# Side-chain changes in a nanobody against a DUF2188 domain-containing protein

The target was a DUF2188 domain-containing protein from Streptomycetaceae.

Target sequence: MTQFETVAPTEAHPTRDEYVVERDLGDGRWVVDSISPAPIPEQAATDAASFIGAWPDHDAAYRIVRRTITSTVIAVHPNPKENQA

Starting nanobody, numbered sequentially along the chain: QVQLVESGGGLVQAGGSLRLSCAVSGRLFSNYLVGWFRQAPGKEREFVAGIIVRGGKTYVADSAKGRFTISRDNAKNSVYLQMDSLKPEDTALYYCAAQELPEGTSRPFLFLFQYWGQGTQVTVSS

The two are predicted to dock like this:
């Protein structure tokens, strides 16, 4: 057996949220902000939302997007050395 | 590695004034955006005012415009929030916060304040 085995879907990791800042390109296409591209925790997103309101000369529209991430195992390649029972 | 120490909080009557101070430890004070956030019980933390140390550009939330002034003292590595015409709704725990700006830039990382003080309480009695 040299390929991944197909398995019934199971949750690999707990479902979680992460937050990203997006910037409008001016035509309704939203992209992840290039200066702050990494996801941020919820408190930092709240702080950022408050700070954006005070920033009078920013050059774009911004939004904060919550991403809900689920993780599903769809295949397993077992360690061949474990099966010497 | 960078520490922020707030001082100047206290109890004051409505209409009064307070000056908060934030001492920034460490080198390269000129590389920071330093600001103040506040949090009242049961409310989200909110931005109040900030200053880009290099060049002195300031940002002030609408709720504080005309009443609060932010300034810096480069010799003392300190940022000040002068709060005038205080109202009971200004009662909150006030935090100093900072983000390090990339070398050669004055554009903030809009969304991540890396360093936080422990807070100083401001209480405005009616």

All structures and binding outcomes described here were computed, and none was measured in an assay.

## Glycine in place of Pro108

The first candidate had glycine in place of Pro108, a residue of the binder's CDR3 loop that lay against the target's Phe51. Given this change, the binder was predicted to bind far worse than the starting design, which remained the best design so far. No reliable pose emerged. Glycine removes the proline ring and frees the backbone, so the loop may have lost both a contact surface and its shape.

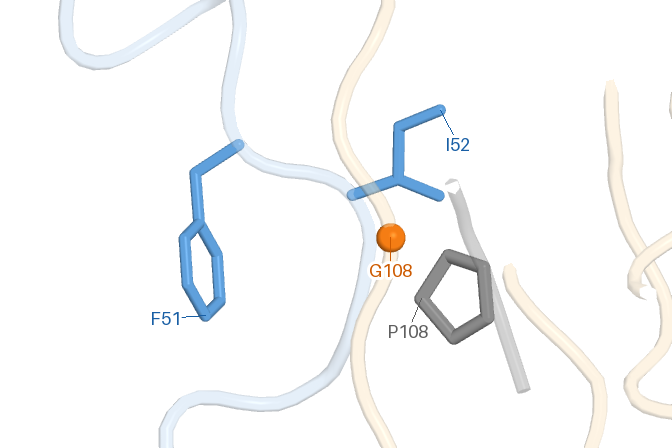
Glycine in place of Pro108 near target Phe51 and Ile52, with the old side chain in gray, the new residue in orange and target residues in blue. These views use one predicted model apiece and draw its polar contacts as dashes; the text counts only contacts that most of the models share.

## Arginine in place of Phe113

The binder's Phe113, also in CDR3, rested on target Phe51 and was changed to arginine. Grafting this onto the starting design greatly loosened its predicted grip, and the change was dropped. The complex could not be modelled with confidence. A flexible, charged side chain was probably a poor substitute for one aromatic ring lying against another.

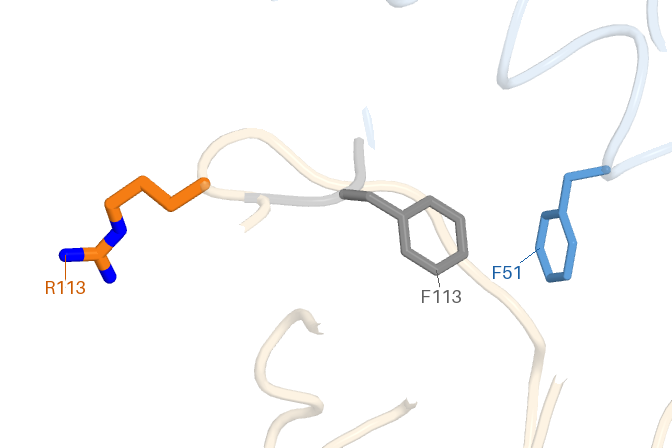
Arginine in place of Phe113 beside target Phe51, with the variant laid onto the earlier design's pose.

## Glutamate in place of Phe113

The next candidate put glutamate in place of the same ring next to target Phe51. Due to this change, the predicted interaction was undermined, and phenylalanine stayed. The pose was again uncertain. Since both charges had fared poorly, the loss of the ring seemed a likelier cause than the sign of the charge.

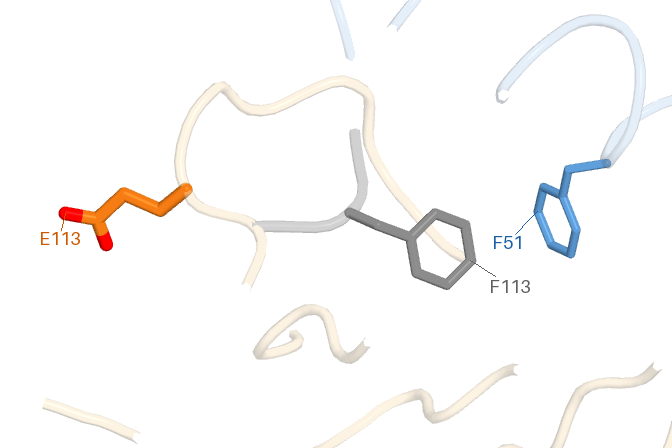
Glutamate in place of Phe113 beside target Phe51, with the variant laid onto the earlier design's pose.

## Valine in place of Phe113

Valine in place of Phe113 offered target Phe51 a small, branched hydrocarbon. With it, the binder was expected to bind worse, and the starting design was retained. There was no dependable pose to inspect, but the result suggested that nonpolar character alone was insufficient.

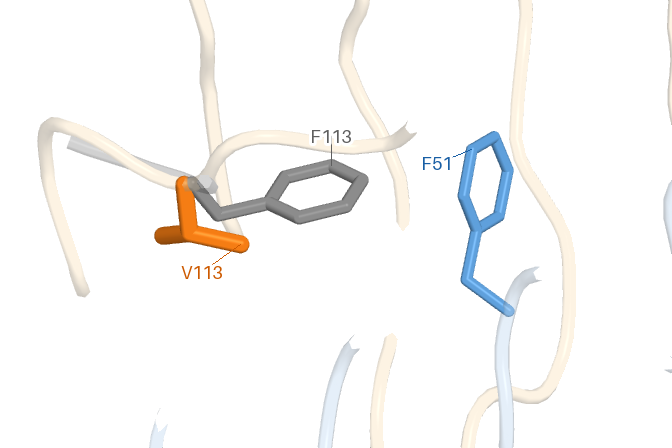
Valine in place of Phe113 beside target Phe51, with the variant laid onto the earlier design's pose.

## Methionine in place of Phe113

Methionine, longer than valine and also nonpolar, was then placed at this contact with target Phe51. Adding it to the starting design sharply weakened the modelled grip, so it was discarded. Its placement could not be trusted either. Methionine approaches phenylalanine in size, which pointed to the flat, rigid ring as the feature that mattered.

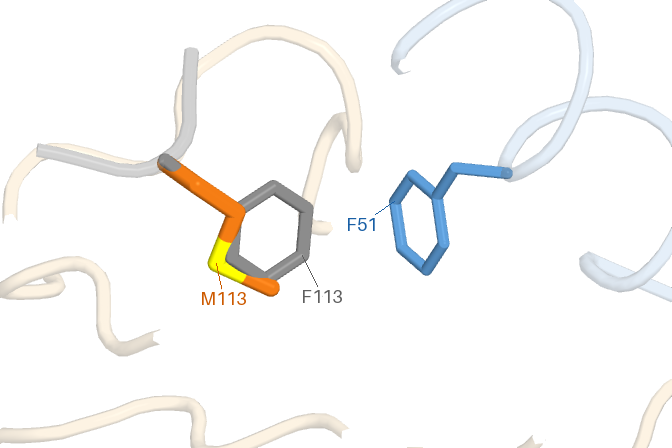
Methionine in place of Phe113 beside target Phe51, with the variant laid onto the earlier design's pose.

## Isoleucine in place of Phe111

This candidate had isoleucine in place of Phe111, a CDR3 residue that sat among the target's Val21, Ser36, Ala48, Ile52 and Tyr62. Owing to this change, the computed interaction was reinforced, and the candidate became the best design so far.

Ile111 kept those partners except Ser36, while the binder's neighboring Leu112 gained contact with target Ile40. The site is a largely nonpolar pocket between the target's helix and strands. A compact, branched side chain may have fitted it better and let the adjacent residue settle against the target.

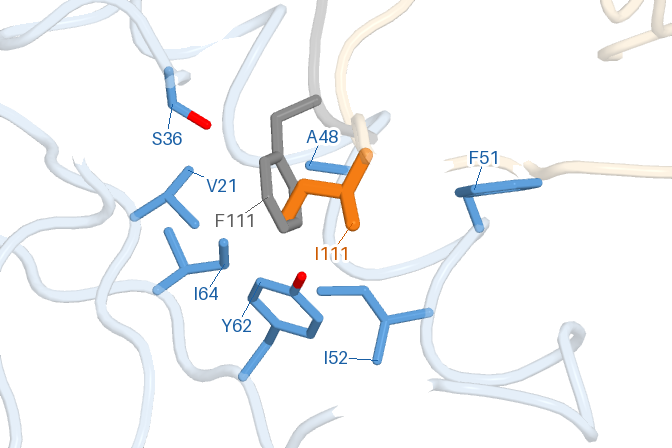
Isoleucine in place of Phe111 among target Val21, Ser36, Ala48, Phe51, Ile52, Tyr62 and Ile64.

## Methionine in place of Ile111

The binder's new Ile111, in contact with target Val21, Ala48, Ile52 and Tyr62, was changed to methionine. The binder was then predicted to bind worse, and isoleucine was kept.

Met111 touched target Val21, Ser36 and Ala48 but no longer Ile52 or Tyr62. The binder's Leu112 lost target Ile40, and its Leu110 moved from target Ile35 to Phe51 and Tyr62. In this design, the more flexible side chain apparently held the loop in a less favorable position.

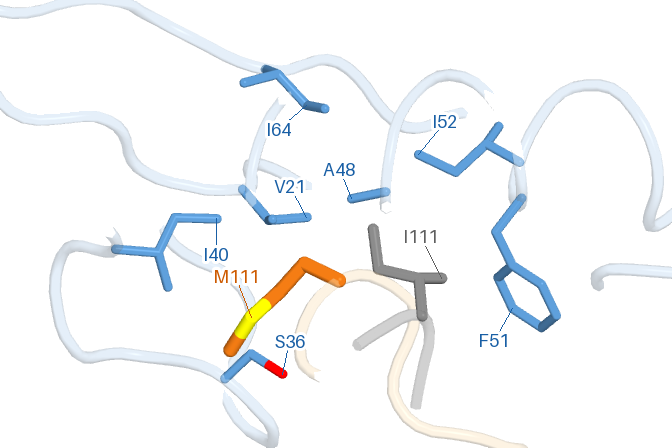
Methionine in place of Ile111 among target Val21, Ser36, Ile40, Ala48, Phe51, Ile52 and Ile64.

## Aspartate in place of Leu112

Aspartate was put in place of Leu112, the CDR3 residue lying on target Ile40. Grafting it onto the best design so far loosened the predicted grip considerably, and it was not carried forward.

Asp112 only grazed target Ser36. The binder's Ile111 picked up Ser36 but lost target Tyr62, and its Leu110 and Tyr59 parted from target Ile35 and Pro56, respectively. A short, charged group on a nonpolar patch probably paid for shedding water and gained little in return.

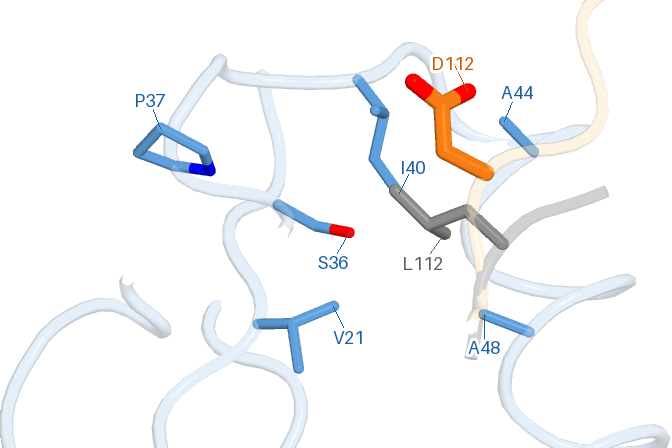
Aspartate in place of Leu112 near target Val21, Ser36, Pro37, Ile40, Ala44 and Ala48.

## Tryptophan in place of Leu110

The binder's Leu110 in CDR3, which leaned on target Ile35, was changed to tryptophan. Due to this change, the modelled interaction was weakened, and the best design so far stood.

Trp110 lay against target Val21, Asp33 and Tyr62 instead. The binder's Ile111 gained target Phe51, but its Leu33 lost target Trp55. The bulky ring may have found room only by shifting the binder, so that its new contacts brought no net benefit.

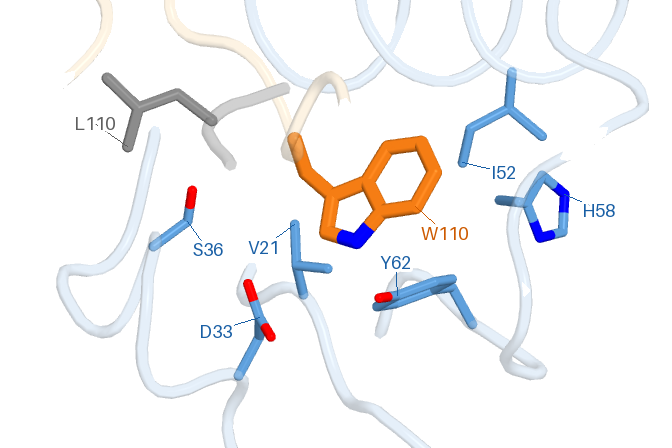
Tryptophan in place of Leu110 near target Val21, Asp33, Ser36, Ile52, His58 and Tyr62, with the old binder laid onto the new pose.

## Arginine in place of Leu110

The same leucine beside target Ile35 was next changed to arginine. With arginine, the binder was expected to bind better, and this candidate became the best design so far.

Arg110 lay along target Asp33 and hydrogen-bonded to its backbone, and the backbone of the binder's Ile111 also bonded to Asp33. The binder's Phe109 gained target Phe51 and Trp55, while its Pro108 lost Trp55. A slender side chain with a polar tip plausibly suited this mixed surface. No salt bridge from Arg110 was seen, despite the nearby acid.

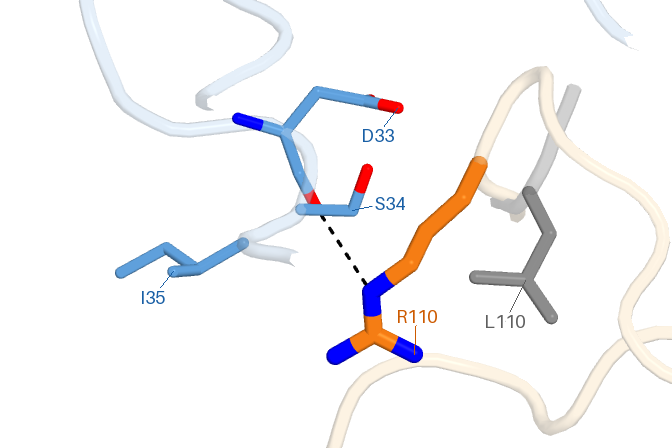
Arginine in place of Leu110 near target Asp33, Ser34 and Ile35.

## Histidine in place of Tyr59

In CDR2, histidine was put in place of Tyr59, which rested on target Trp55 and Pro56. Grafting it onto the best design so far improved the predicted grip, and it was carried forward with Ile111 and Arg110.

His59 kept both contacts and added a hydrogen bond to the backbone of target Ala54. The binder's Arg107 gained a salt bridge with target Asp57 and a hydrogen bond to the backbone of target His58. Meanwhile, its Phe109 left target Phe51 and Trp55, and its Arg110 lost the bond to Asp33. The smaller ring probably brought a polar nitrogen within reach of the target's backbone, though the CDR3 rearrangement may also have contributed.

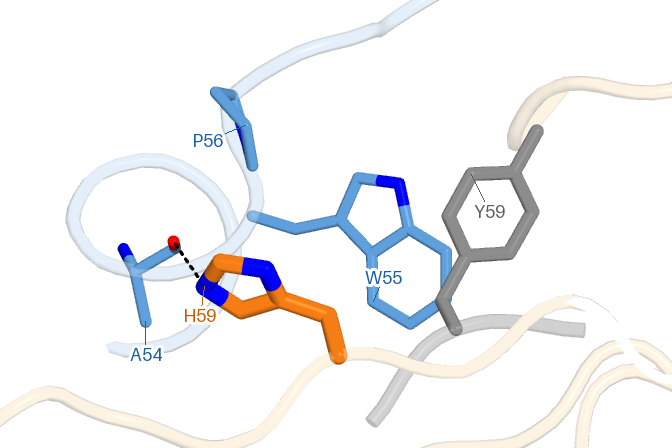
Histidine in place of Tyr59 near target Ala54, Trp55 and Pro56.

## Alanine in place of Leu112

The binder's Leu112, which by now touched target Val21, Ser36 and Ile40, was shortened to alanine. As a result, the computed interaction was undermined, and leucine stayed. Ala112 made only a glancing contact with target Ala48. Together with the aspartate result, this suggested that the patch called for a nonpolar side chain long enough to cover it.

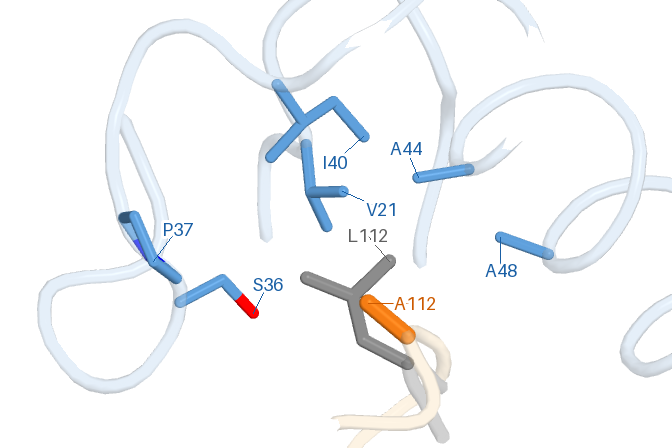
Alanine in place of Leu112 near target Val21, Ser36, Pro37, Ile40, Ala44 and Ala48.

## Methionine in place of Ile111, alongside His59 and Arg110

Methionine was tried again in place of the binder's Ile111, which now contacted target Val21, Ala48, Ile52, Tyr62 and Ile64. This time the binder was predicted to bind about as well as before, and the best design so far was unchanged.

Met111 touched target Val21, Ile52, His58 and Tyr62. The binder's Phe109 lost a backbone hydrogen bond to target Tyr62, and its Leu112 lost target Val21 and Ser36. Unlike the earlier methionine, this one retained Ile52 and Tyr62, which may explain why it was tolerated.

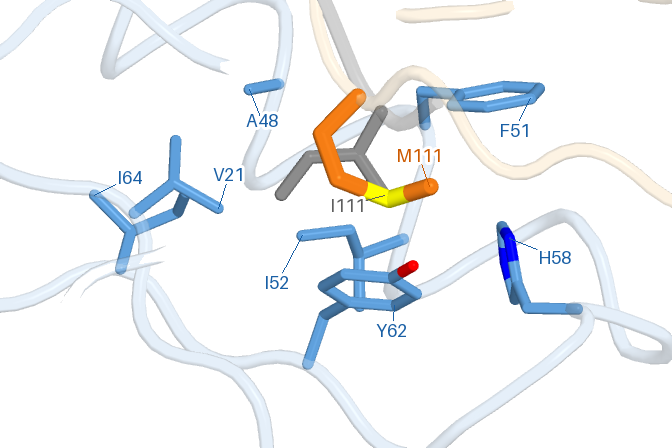
Methionine in place of Ile111 among target Val21, Ala48, Phe51, Ile52, His58, Tyr62 and Ile64.

## Lysine in place of Pro108

The binder's Pro108 was changed to lysine. At this stage the proline lay against target Phe51, Trp55 and His58 and shared a backbone hydrogen bond with target Asp59. Grafting lysine onto the best design so far left its predicted grip essentially unchanged, and proline was retained.

Lys108 formed a salt bridge with target Asp57. The binder's Arg107 left target Asp57 and His58 and paired with target Asp33, close to the like charge of target Arg23. Gains and losses apparently balanced. Proline was therefore not indispensable in this design, and the earlier glycine may have suffered from having no side chain at all.

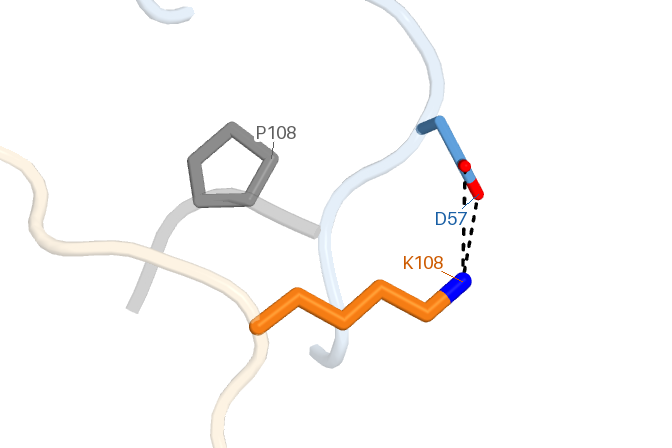
Lysine in place of Pro108 near target Asp57, with the old binder laid onto the new pose.

## Glutamine in place of Phe113

The binder's Phe113, still resting on target Phe51, was changed to glutamine. Due to this change, the predicted interaction was severely undermined, and the candidate was set aside. The complex had no reliable pose. A neutral polar group had served no better than charged or aliphatic ones, again suggesting a need for the ring.

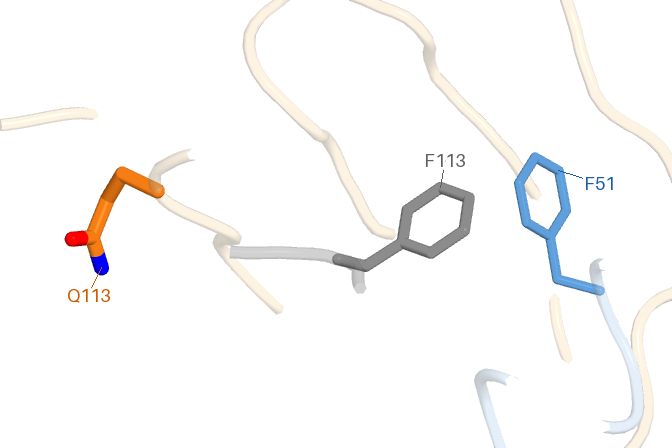
Glutamine in place of Phe113 beside target Phe51, with the variant laid onto the earlier design's pose.

## Proline in place of Gly50

Proline was put in place of Gly50, a CDR2 residue that just brushed target Trp55. Given proline, the binder was expected to bind worse, and glycine was kept.

The binder's Pro50 and Lys57 both gained contact with target Trp55, but its Phe47 lost that contact and its Leu112 lost target Val21. Proline may have crowded the space around the tryptophan or strained the binder's backbone.

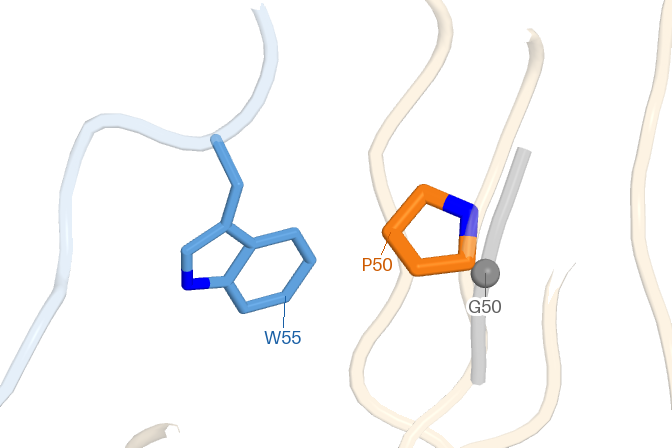
Proline in place of Gly50 beside target Trp55.

## Asparagine in place of Ile111

This candidate had asparagine in place of the binder's Ile111, in the pocket formed by target Val21, Ala48, Ile52, Tyr62 and Ile64. Introducing it greatly loosened the modelled grip, and the change was rejected.

Asn111 reached only target Ile52 and Tyr62. The binder's His59 lost its hydrogen bond to target Ala54, and its Arg107 came away from target His58. A small polar amide probably underfilled the pocket and was poorly suited to its nonpolar lining.

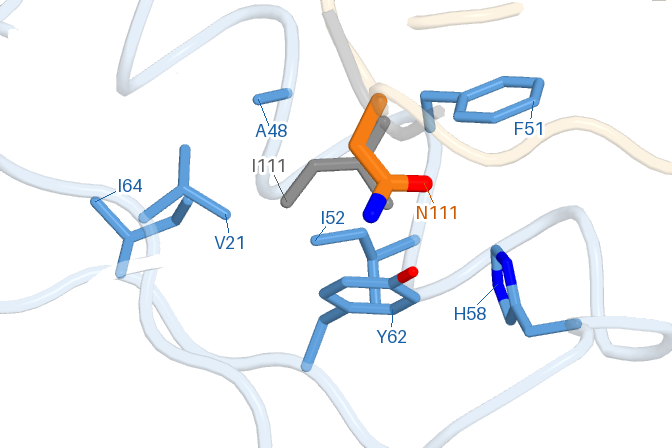
Asparagine in place of Ile111 among target Val21, Ala48, Phe51, Ile52, His58, Tyr62 and Ile64.

## Tyrosine in place of Leu33

In CDR1, tyrosine was put in place of Leu33, which touched target Trp55. Owing to this change, the computed interaction was weakened, and leucine stayed.

Tyr33 lay against target Phe51 instead. The binder's Phe47 and Ile52 lost target Trp55, and its His59 lost the bond to target Ala54. Its Arg107 paired with target Asp33, near the like-charged target Arg23. The larger ring likely disturbed the cluster of binder side chains around Trp55.

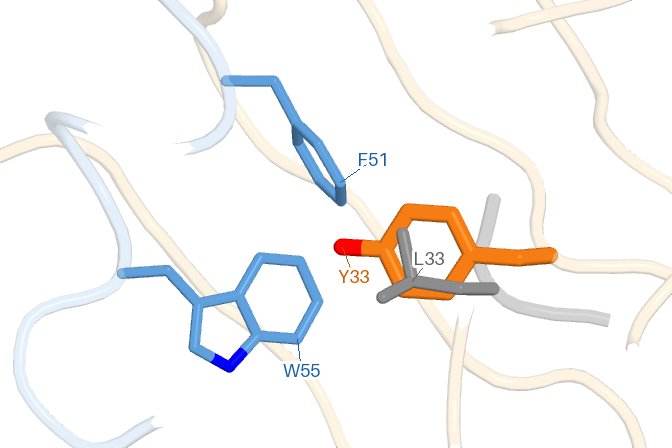
Tyrosine in place of Leu33 near target Phe51 and Trp55.

## The final design

The best design overall carried histidine in place of Tyr59, arginine in place of Leu110 and isoleucine in place of Phe111. It was predicted to bind far better than the starting design, and its interface was modelled with confidence.

Final sequence: QVQLVESGGGLVQAGGSLRLSCAVSGRLFSNYLVGWFRQAPGKEREFVAGIIVRGGKTHVADSAKGRFTISRDNAKNSVYLQMDSLKPEDTALYYCAAQELPEGTSRPFRILFQYWGQGTQVTVSS

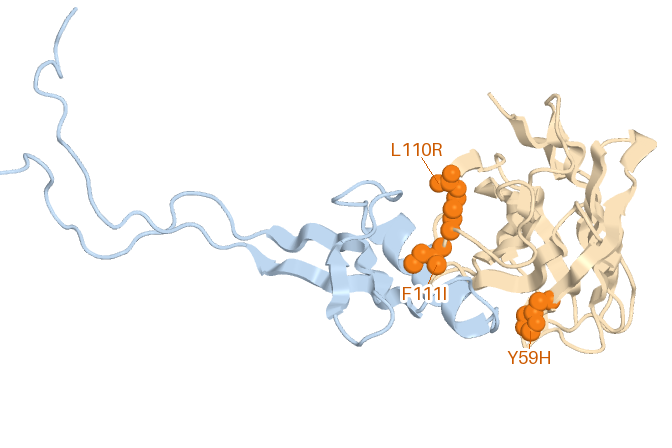
The whole final complex, with the target in pale blue, the binder in pale orange and the side chains that differ from the start as orange spheres.

## What the predictions favored

The predictions favored a nonpolar CDR3 core: phenylalanine at binder position 113 against target Phe51, isoleucine at 111 in the pocket of target Val21, Ala48, Ile52, Tyr62 and Ile64, and leucine at 112 over target Val21, Ser36 and Ile40.

Polar groups suited the positions around that core. Histidine at binder position 59 bonded to the backbone of target Ala54. Arginine was preferred at 110, although its final contact, with target Ile35, did not fully explain why. The binder's Lys57 and Arg107 paired with target Asp57, and its framework residues Phe37, Glu44, Arg45, Phe47 and Trp116 lay along the target's helix, but none of these was varied.

The predictions argued against nonaromatic residues at binder position 113, polar residues at 111, short or acidic ones at 112, tryptophan at 110 and glycine at 108. Near target Trp55, they favored keeping the binder's Leu33 and Gly50 over the bulkier residues tried there.